Client: A leucine juts from a helix of my target, Blastocystis 6-phosphogluconolactonase, toward a strand of my 72-residue minibinder.

The target is MHQFKVVEKAKIGEEVCKLLEIIFHDKEKNGLDLYIAVSGGSQPALVAEAFLHSSIHWERVHFFFTDERCVPLTHPDSNYEAWNRLFFSIAKIPSTHVHHIVEPIESPEVAAKQYALDLQMLPKRNGIPVFDVLLLGMGPDGHTCSLFPGHKEIENTTDIVTYIEDSPKPPKQRITLTLPVLNNASHVFFIVTGKDKKSCLDAIRDGTSQLPSSRVSPTAGDCIWFVDPAAYGV

The starting binder is GDLLEETSEKIPMLIIKSKGKYYLIVKDTKNPSNPSKYSSSENFDEILKIFDKIAENAESDDIMEIVDELMQ

Predicted starting complex, target first:
């Protein structure tokens, strides 16, 4: 079930971080590392300040990417580049705990297979890797990760990571986590801002949508949307 | 691209064909936080020989050193 929290854009990072701190300290109390996958776009800028001031012991946290552009890690379109510039390098996250795509990028397919093997370090449920937290975004077309409406990758239920060569948004070549992985997560946090998201959010709230974001429904976890008033329509 | 060989037993690894090249991809089992390693060749037999040598040595304490030497 999708739960919605309407939060002013400037406060979204704090609200996400409050829940992340609770999850982290429960994991730490049990002697476990926290596994999180993060998205690009506005997401690192929205959460980085709150993360930097949190009570989280980042040496116990492993970062993966929900999707990635098949570009060099220094390229301005790289999700790793944005996260490293805004958070990882400032917080001094250990390099062993930031699981980015491997350079050189031979092809999207090779990158996807490499990333799938890297995911095997995660705990599994029914043979599928389990993230503690997914930080997801949603585009104005309702896509999440690099799973776009009307494209075959949203229907991939056999791979944990797949690749894209025809993304509707540049760069065209990407890798992405698939629905089986997204729906195996313990906590899904959507972070969605701006009025251009309202129509897709209305369809999700109404229960009539088959958009990729609507199809994210964790089977053994929760799904919380952190949305600003403009996106929610209030 | 085509999946040609795979093992998930002691050393998870696979061979794929992509754009006229064969790629061997091997998980780092000594330090799971390290990224997976890969080697490529236009010659399938070269890649398969490396795959087979790694599989034959899967129980070795030095397996990742062997992988690094074979896949350089």
């Amino acid at each position: 079930m999708h739960q919605f929290k309407v939060v002013e854009k400037a406060k979204i990072g704090e609200e996400v971080c409050k829940l992340l701190e609770i999850i982290f300290h429960d994991k730490e109390k049990n002697g476990l590392d926290l596994y999180i996958a993060v998205s690009g776009g506005s997401q690192p800028a929205l959460v980085a300040e709150a993360f930097l001031h949190s009570s989280i012991h980042w040496e116990r946290v492993h970062f993966f990417f929900t999707d990635e552009r098949c570009v060099p890690l220094t390229h301005p379109d790289s999700n790793y580049e944005a996260w490293n510039r805004l958070f990882f390098s400032i917080a001094k996250i250990p390099s062993t705990h930031v699981h980015h795509i491997v350079e050189p990028i031979e092809s999207p397919e090779v990158a996807a297979k490499q990333y799938a093997l890297d995911l095997q370090m995660l705990p599994k449920r029914n043979g599928i890797p389990v993230f503690d937290v997914l930080l997801l975004g949603m585009g104005p077309d309702g896509h999440t990760c690099s799973l776009f409406p009307g494209h075959k990758e949203i229907e991939n239920t056999t791979d944990i990571v797949t690749y894209i060569e025809d993304s509707p948004k540049p760069p065209k070549q990407r890798i992405t986590l698939t629905l089986p992985v997204l729906n195996n997560a313990s906590h899904v946090f959507f972070i969605v801002t701006g009025k251009d998201k309202k129509s897709c959010l209305d369809a999700i709230r109404d229960g009539t949508s088959q958009l990729p974001s609507s199809r994210v429904s964790p089977t053994a976890g929760d799904c919380i949307w952190f949305v600003d008033p403009a996106a929610y329509g209030v | 691209g085509d999946l040609l060989e795979e093992t998930s037993e002691k050393i998870p690894m696979l061979i794929i064909k992509s754009k006229g090249k064969y790629y061997l991809i091997v998980k780092d089992t000594k330090n799971p936080s390290n990224p997976s390693k890969y080697s490529s060749s236009e010659n399938f037999d070269e890649i398969l020989k490396i795959f087979d040598k790694i599989a034959e040595n899967a129980e070795s304490d030095d397996i990742m050193e062997i992988v690094d030497e074979l896949m350089q």

Consultant: That is target L117, with V110, K113, Q114 and D118 on the same helix. Every structure and binding effect here is computed, not measured. Each mutant is compared with the reference, the best design so far.

Client: What about P12->E, S33->E and S36->A in the binder?

Consultant: P12 grazes target L117 and Q120, S33 hydrogen-bonds to T96's backbone, and S36 meets L117 and bonds to D118. The mutant is predicted to destabilize the complex greatly. The binder shifts, with E33 and A36 bonding to target T157 and T158. No single mutation can be blamed.

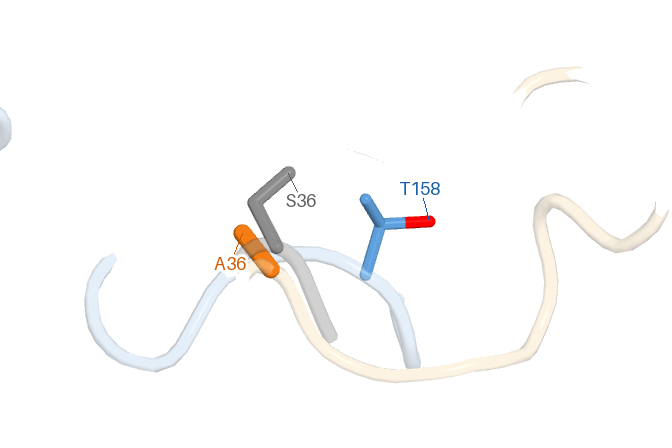
S36->A near target T158, old binder overlaid on the new pose, with the old side chain gray, the new orange and target residues blue. Only one of the repeated predictions is pictured each time, with dashes for its possible hydrogen bonds; the discussion ignores those that don't recur across predictions.

Client: And S33->R alone?

Consultant: Replacing the serine that bonds to target T96 is computed to be strongly unfavorable. Arginine still touches T96, but the hydrogen bond goes, and binder S36 leaves L117. A long, charged side chain may fit poorly here.

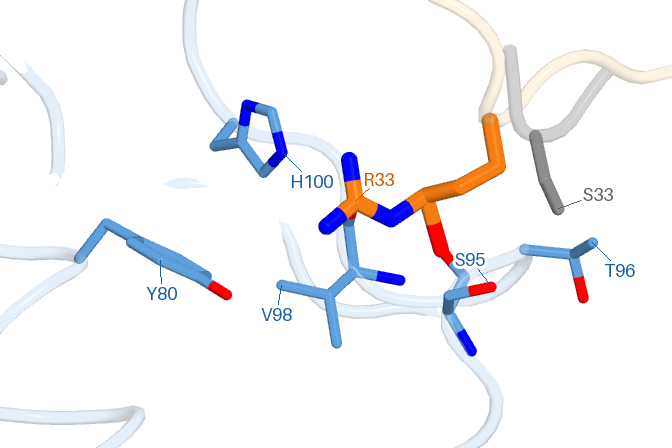
S33->R near target Y80, T96 and V98, old binder overlaid on the new pose.

Client: Y23->K, I25->L and Y38->H?

Consultant: Both tyrosines touch target E106, Y23 also meets V110, and I25 lies against K113, Q114 and L117. Together, these mutations are predicted to destabilize the complex severely. K23 forms a salt bridge with E106, but L25 misses L117 and H38 loses the hydrogen bond to E106. The new charge pair apparently cannot compensate.

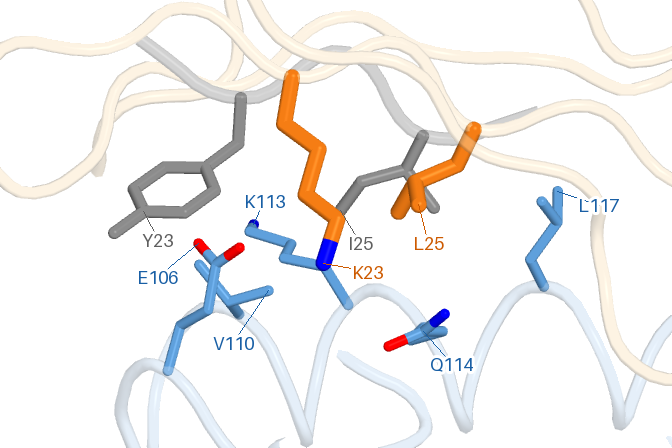
I25->L and Y23->K beside target E106, V110 and L117.

Client: S33->I, S36->A and S60->K?

Consultant: S33 bonds to target T96 and S36 to D118, while S60 has no steady partner. This combination is computed to be unfavorable. I33 nestles against target H62, T96 and H99, A36 keeps only its backbone bond, and K60 stays clear. Binder I25 slips off K113, so the loop's new contacts may come at the sheet's expense.

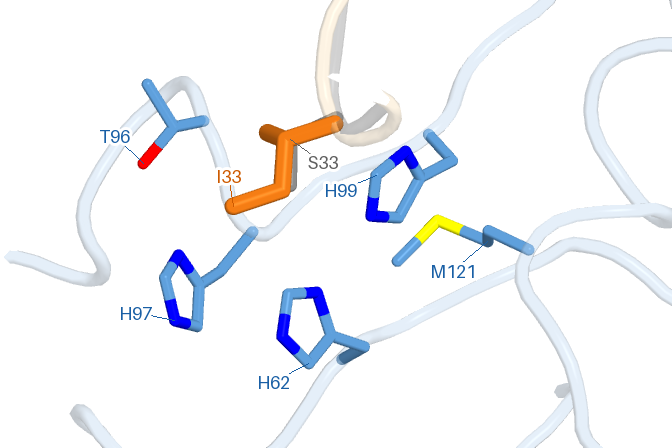
S33->I among target H62, T96 and H99.

Client: D2->P?

Consultant: D2 only brushes target E109. The mutation is computed to be neutral. Proline skims K113, and contacts elsewhere with V110, T96 and V102 loosen without evident cost. The starting binder stays the reference.

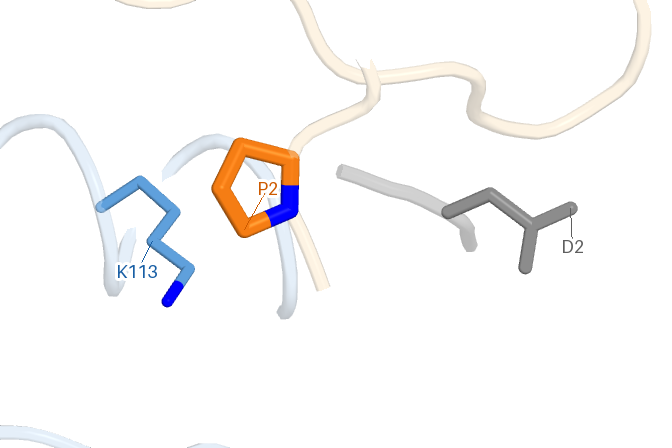
D2->P near target K113, old binder overlaid on the new pose.

Client: P12->D?

Consultant: The proline sits in a strand, grazing target L117 and Q120. Aspartate is predicted to stabilize the complex and enters the reference. It hardly touches L117, but binder D2 and K27 gain salt bridges to K113 and D118, and I25 trades K113 for V110. Removing proline, which lacks a backbone NH, may let the strand settle.

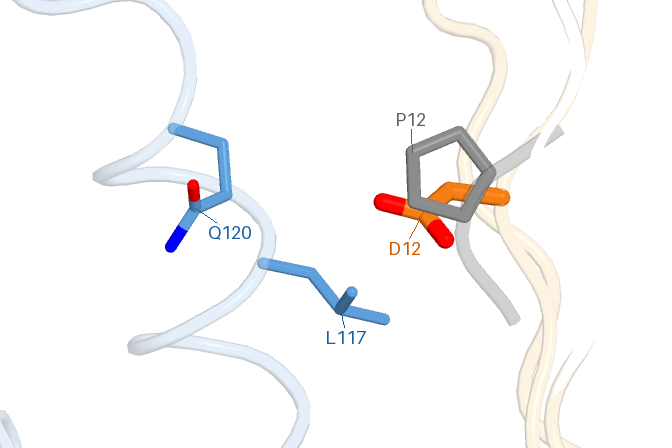
P12->D beside target L117 and Q120.

Client: Y23->M with I25->R?

Consultant: Y23 covers target V110, and I25 meets V110, Q114 and L117. The pair is computed to be highly unfavorable. No reliable binding arrangement emerges, perhaps because arginine brings charge into a nonpolar patch, though methionine may contribute.

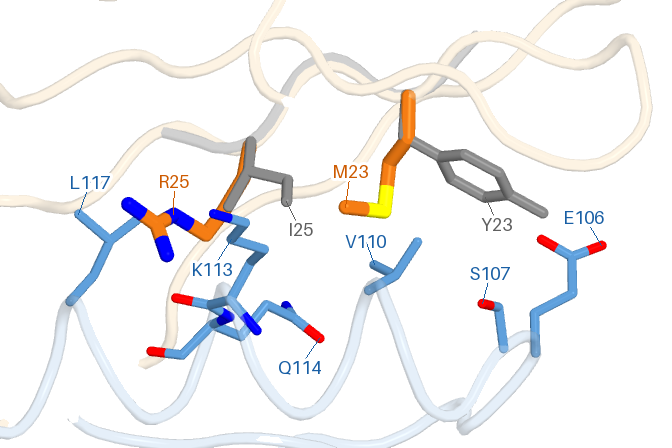
Y23->M and I25->R overlaid on the earlier pose, near target V110, K113 and L117.

Client: S33->L with S36->A?

Consultant: In this reference, S33 bonds to target T96 and S36 to Q114. The mutant is computed to be favorable and becomes the reference. L33 reaches target M121, while A36 tucks against Q114 and L117, its backbone bonding to Q114 and D118. Binder Y23 also bonds to E106. Nonpolar packing plausibly helps, but A36 appears in unfavorable mutants too, so neither mutation earns sole credit.

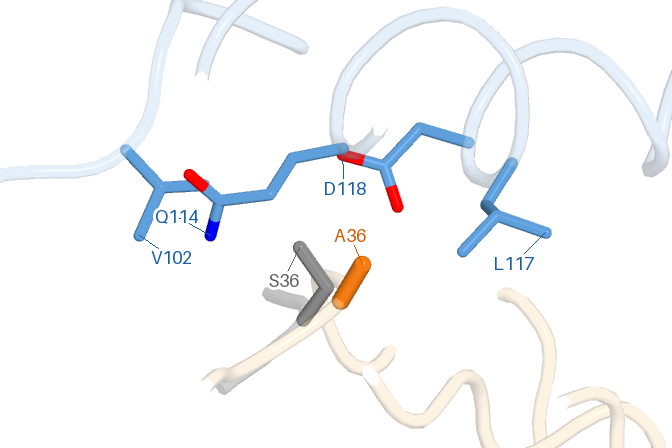
S36->A beside target Q114, L117 and D118.

Client: K17->F and K27->E?

Consultant: K17 skims target E109, while K27 rests on L117 and pairs with D118. A large destabilization of the complex is predicted. The binder's placement becomes uncertain. E27 could repel D118, although F17's role is untested alone.

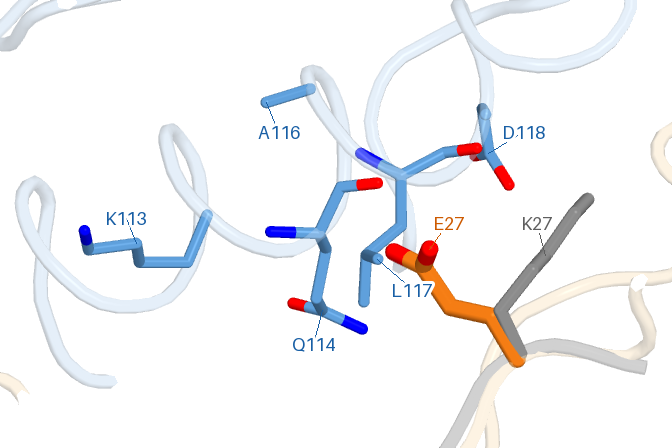
K27->E overlaid on the earlier pose, near target L117 and D118.

Client: Y23->P, P32->N and K37->E?

Consultant: Y23 engages target E106 and V110, P32 touches M121, and K37 brushes Q114. These mutations are computed to be very unfavorable, leaving no trustworthy pose. Proline may disrupt the strand besides removing tyrosine's contacts, but the effects cannot be separated.

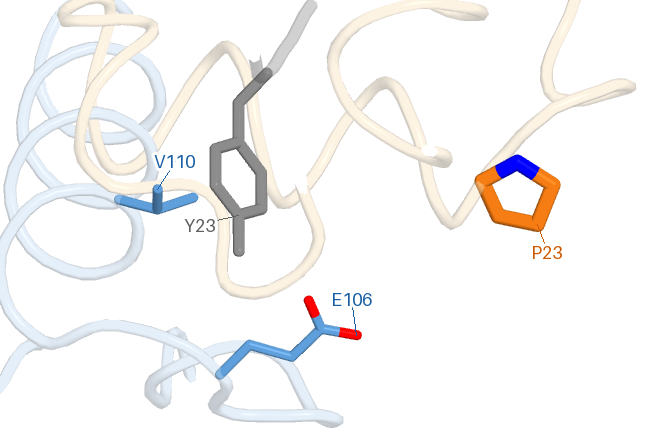
Y23->P overlaid on the earlier pose, near target E106 and V110.

Client: E5->R, T7->K and D12->E?

Consultant: E5 and T7 have no lasting target contact, and D12 grazes L117. The trio is predicted to stabilize the complex, and all three join the reference. E12's longer side chain lies against L117, which may help, although E12 also appears in the first, unfavorable mutant. K7 has no partner, and R5 approaches the like-charged target K113, so contacts explain little of the gain.

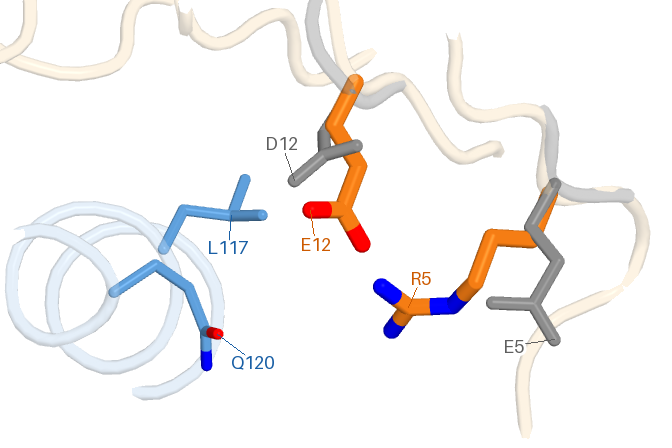
D12->E and E5->R, with target L117 and Q120.

Client: I25->M?

Consultant: I25 spans target V110, K113, Q114 and L117. This mutation alone is predicted to destabilize the complex sharply. The binder moves, and methionine finds no steady contact. Being nonpolar seems insufficient: isoleucine's compact, beta-branched shape probably suits both strand and patch.

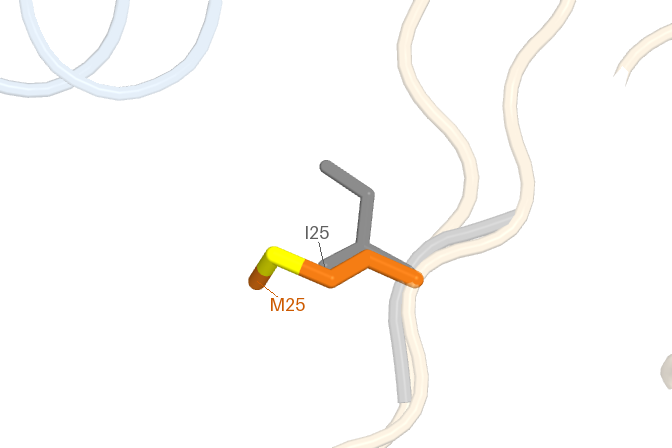
I25->M, old binder overlaid on the new pose, with no target residue close enough to draw.

Client: M71->R?

Consultant: M71 sits in a binder helix without a target partner. The computed effect is negligible, and the reference stands. Arginine has no partner either, which likely explains it.

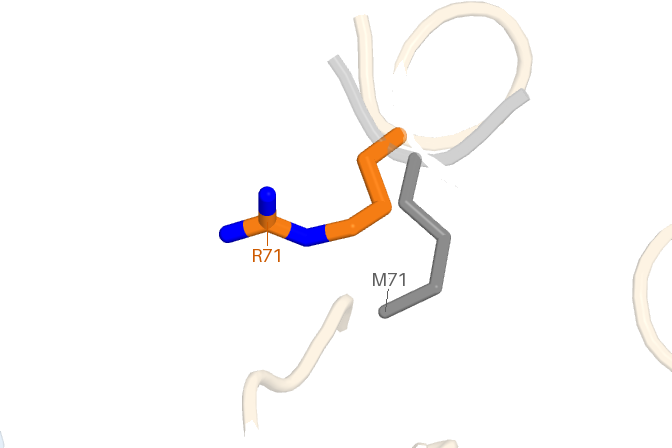
M71->R, with no target residue close enough to draw.

Client: Y23->V?

Consultant: Y23 hydrogen-bonds to target E106 and covers V110. Valine is computed to be strongly unfavorable. It keeps V110 but cannot bond to E106, and binder Y38 loses Q114. Tyrosine's ring and hydroxyl both seem useful, since even the mutant whose K23 pairs with E106 is computed to fare poorly.

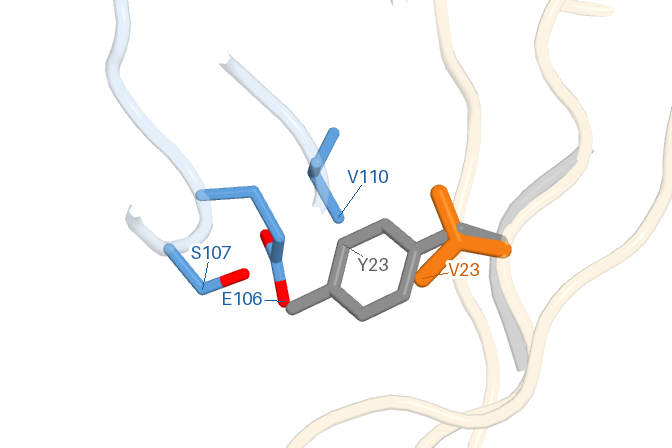
Y23->V near target E106, S107 and V110.

Client: R5->K?

Consultant: R5 lies near the positive target K113. Lysine is predicted to leave stability about unchanged and is not kept. It makes no steady contact, suggesting that the nearby like charge costs little.

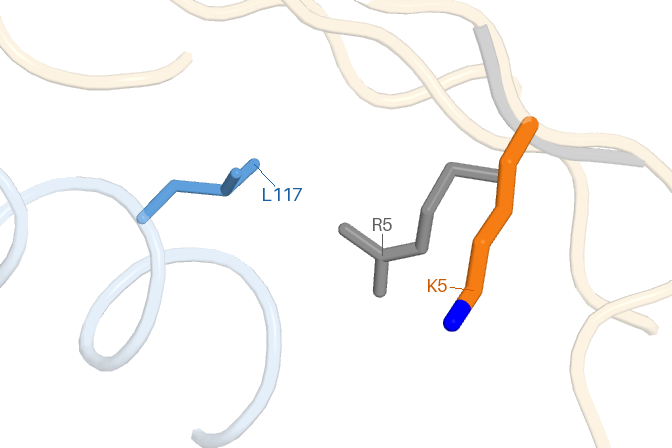
R5->K, with target L117.

Client: Which design is best overall?

Consultant: The one carrying E5->R, T7->K, P12->E, S33->L and S36->A. It is predicted to stabilize the complex greatly relative to the start, with a confidently modelled interface.

Its sequence is GDLLREKSEKIEMLIIKSKGKYYLIVKDTKNPLNPAKYSSSENFDEILKIFDKIAENAESDDIMEIVDELMQ

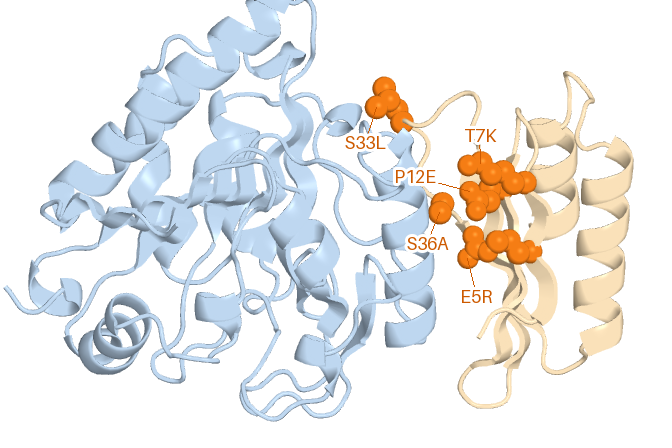
The final complex, target pale blue and binder pale orange, with side chains that differ from the start as orange spheres.

Client: What does this target want from a binder?

Consultant: The predictions favor a sheet laid along the target helix. Binder I25 sits centrally, with L14 and I16 extending nonpolar cover over target V110, K113 and L117. Binder Y23 and Y38 supply rings for V110 and hydroxyls for E106. Around them, binder K27, K21 and K19 pair with target D118, E106 and E165, and binder D2 with K113.

They also favor an acidic residue over proline at binder position 12, and leucine at 33, against target M121, together with a small alanine at 36. They argue against replacing Y23 or I25, against arginine at 33 and, less certainly, against negative charge at 27.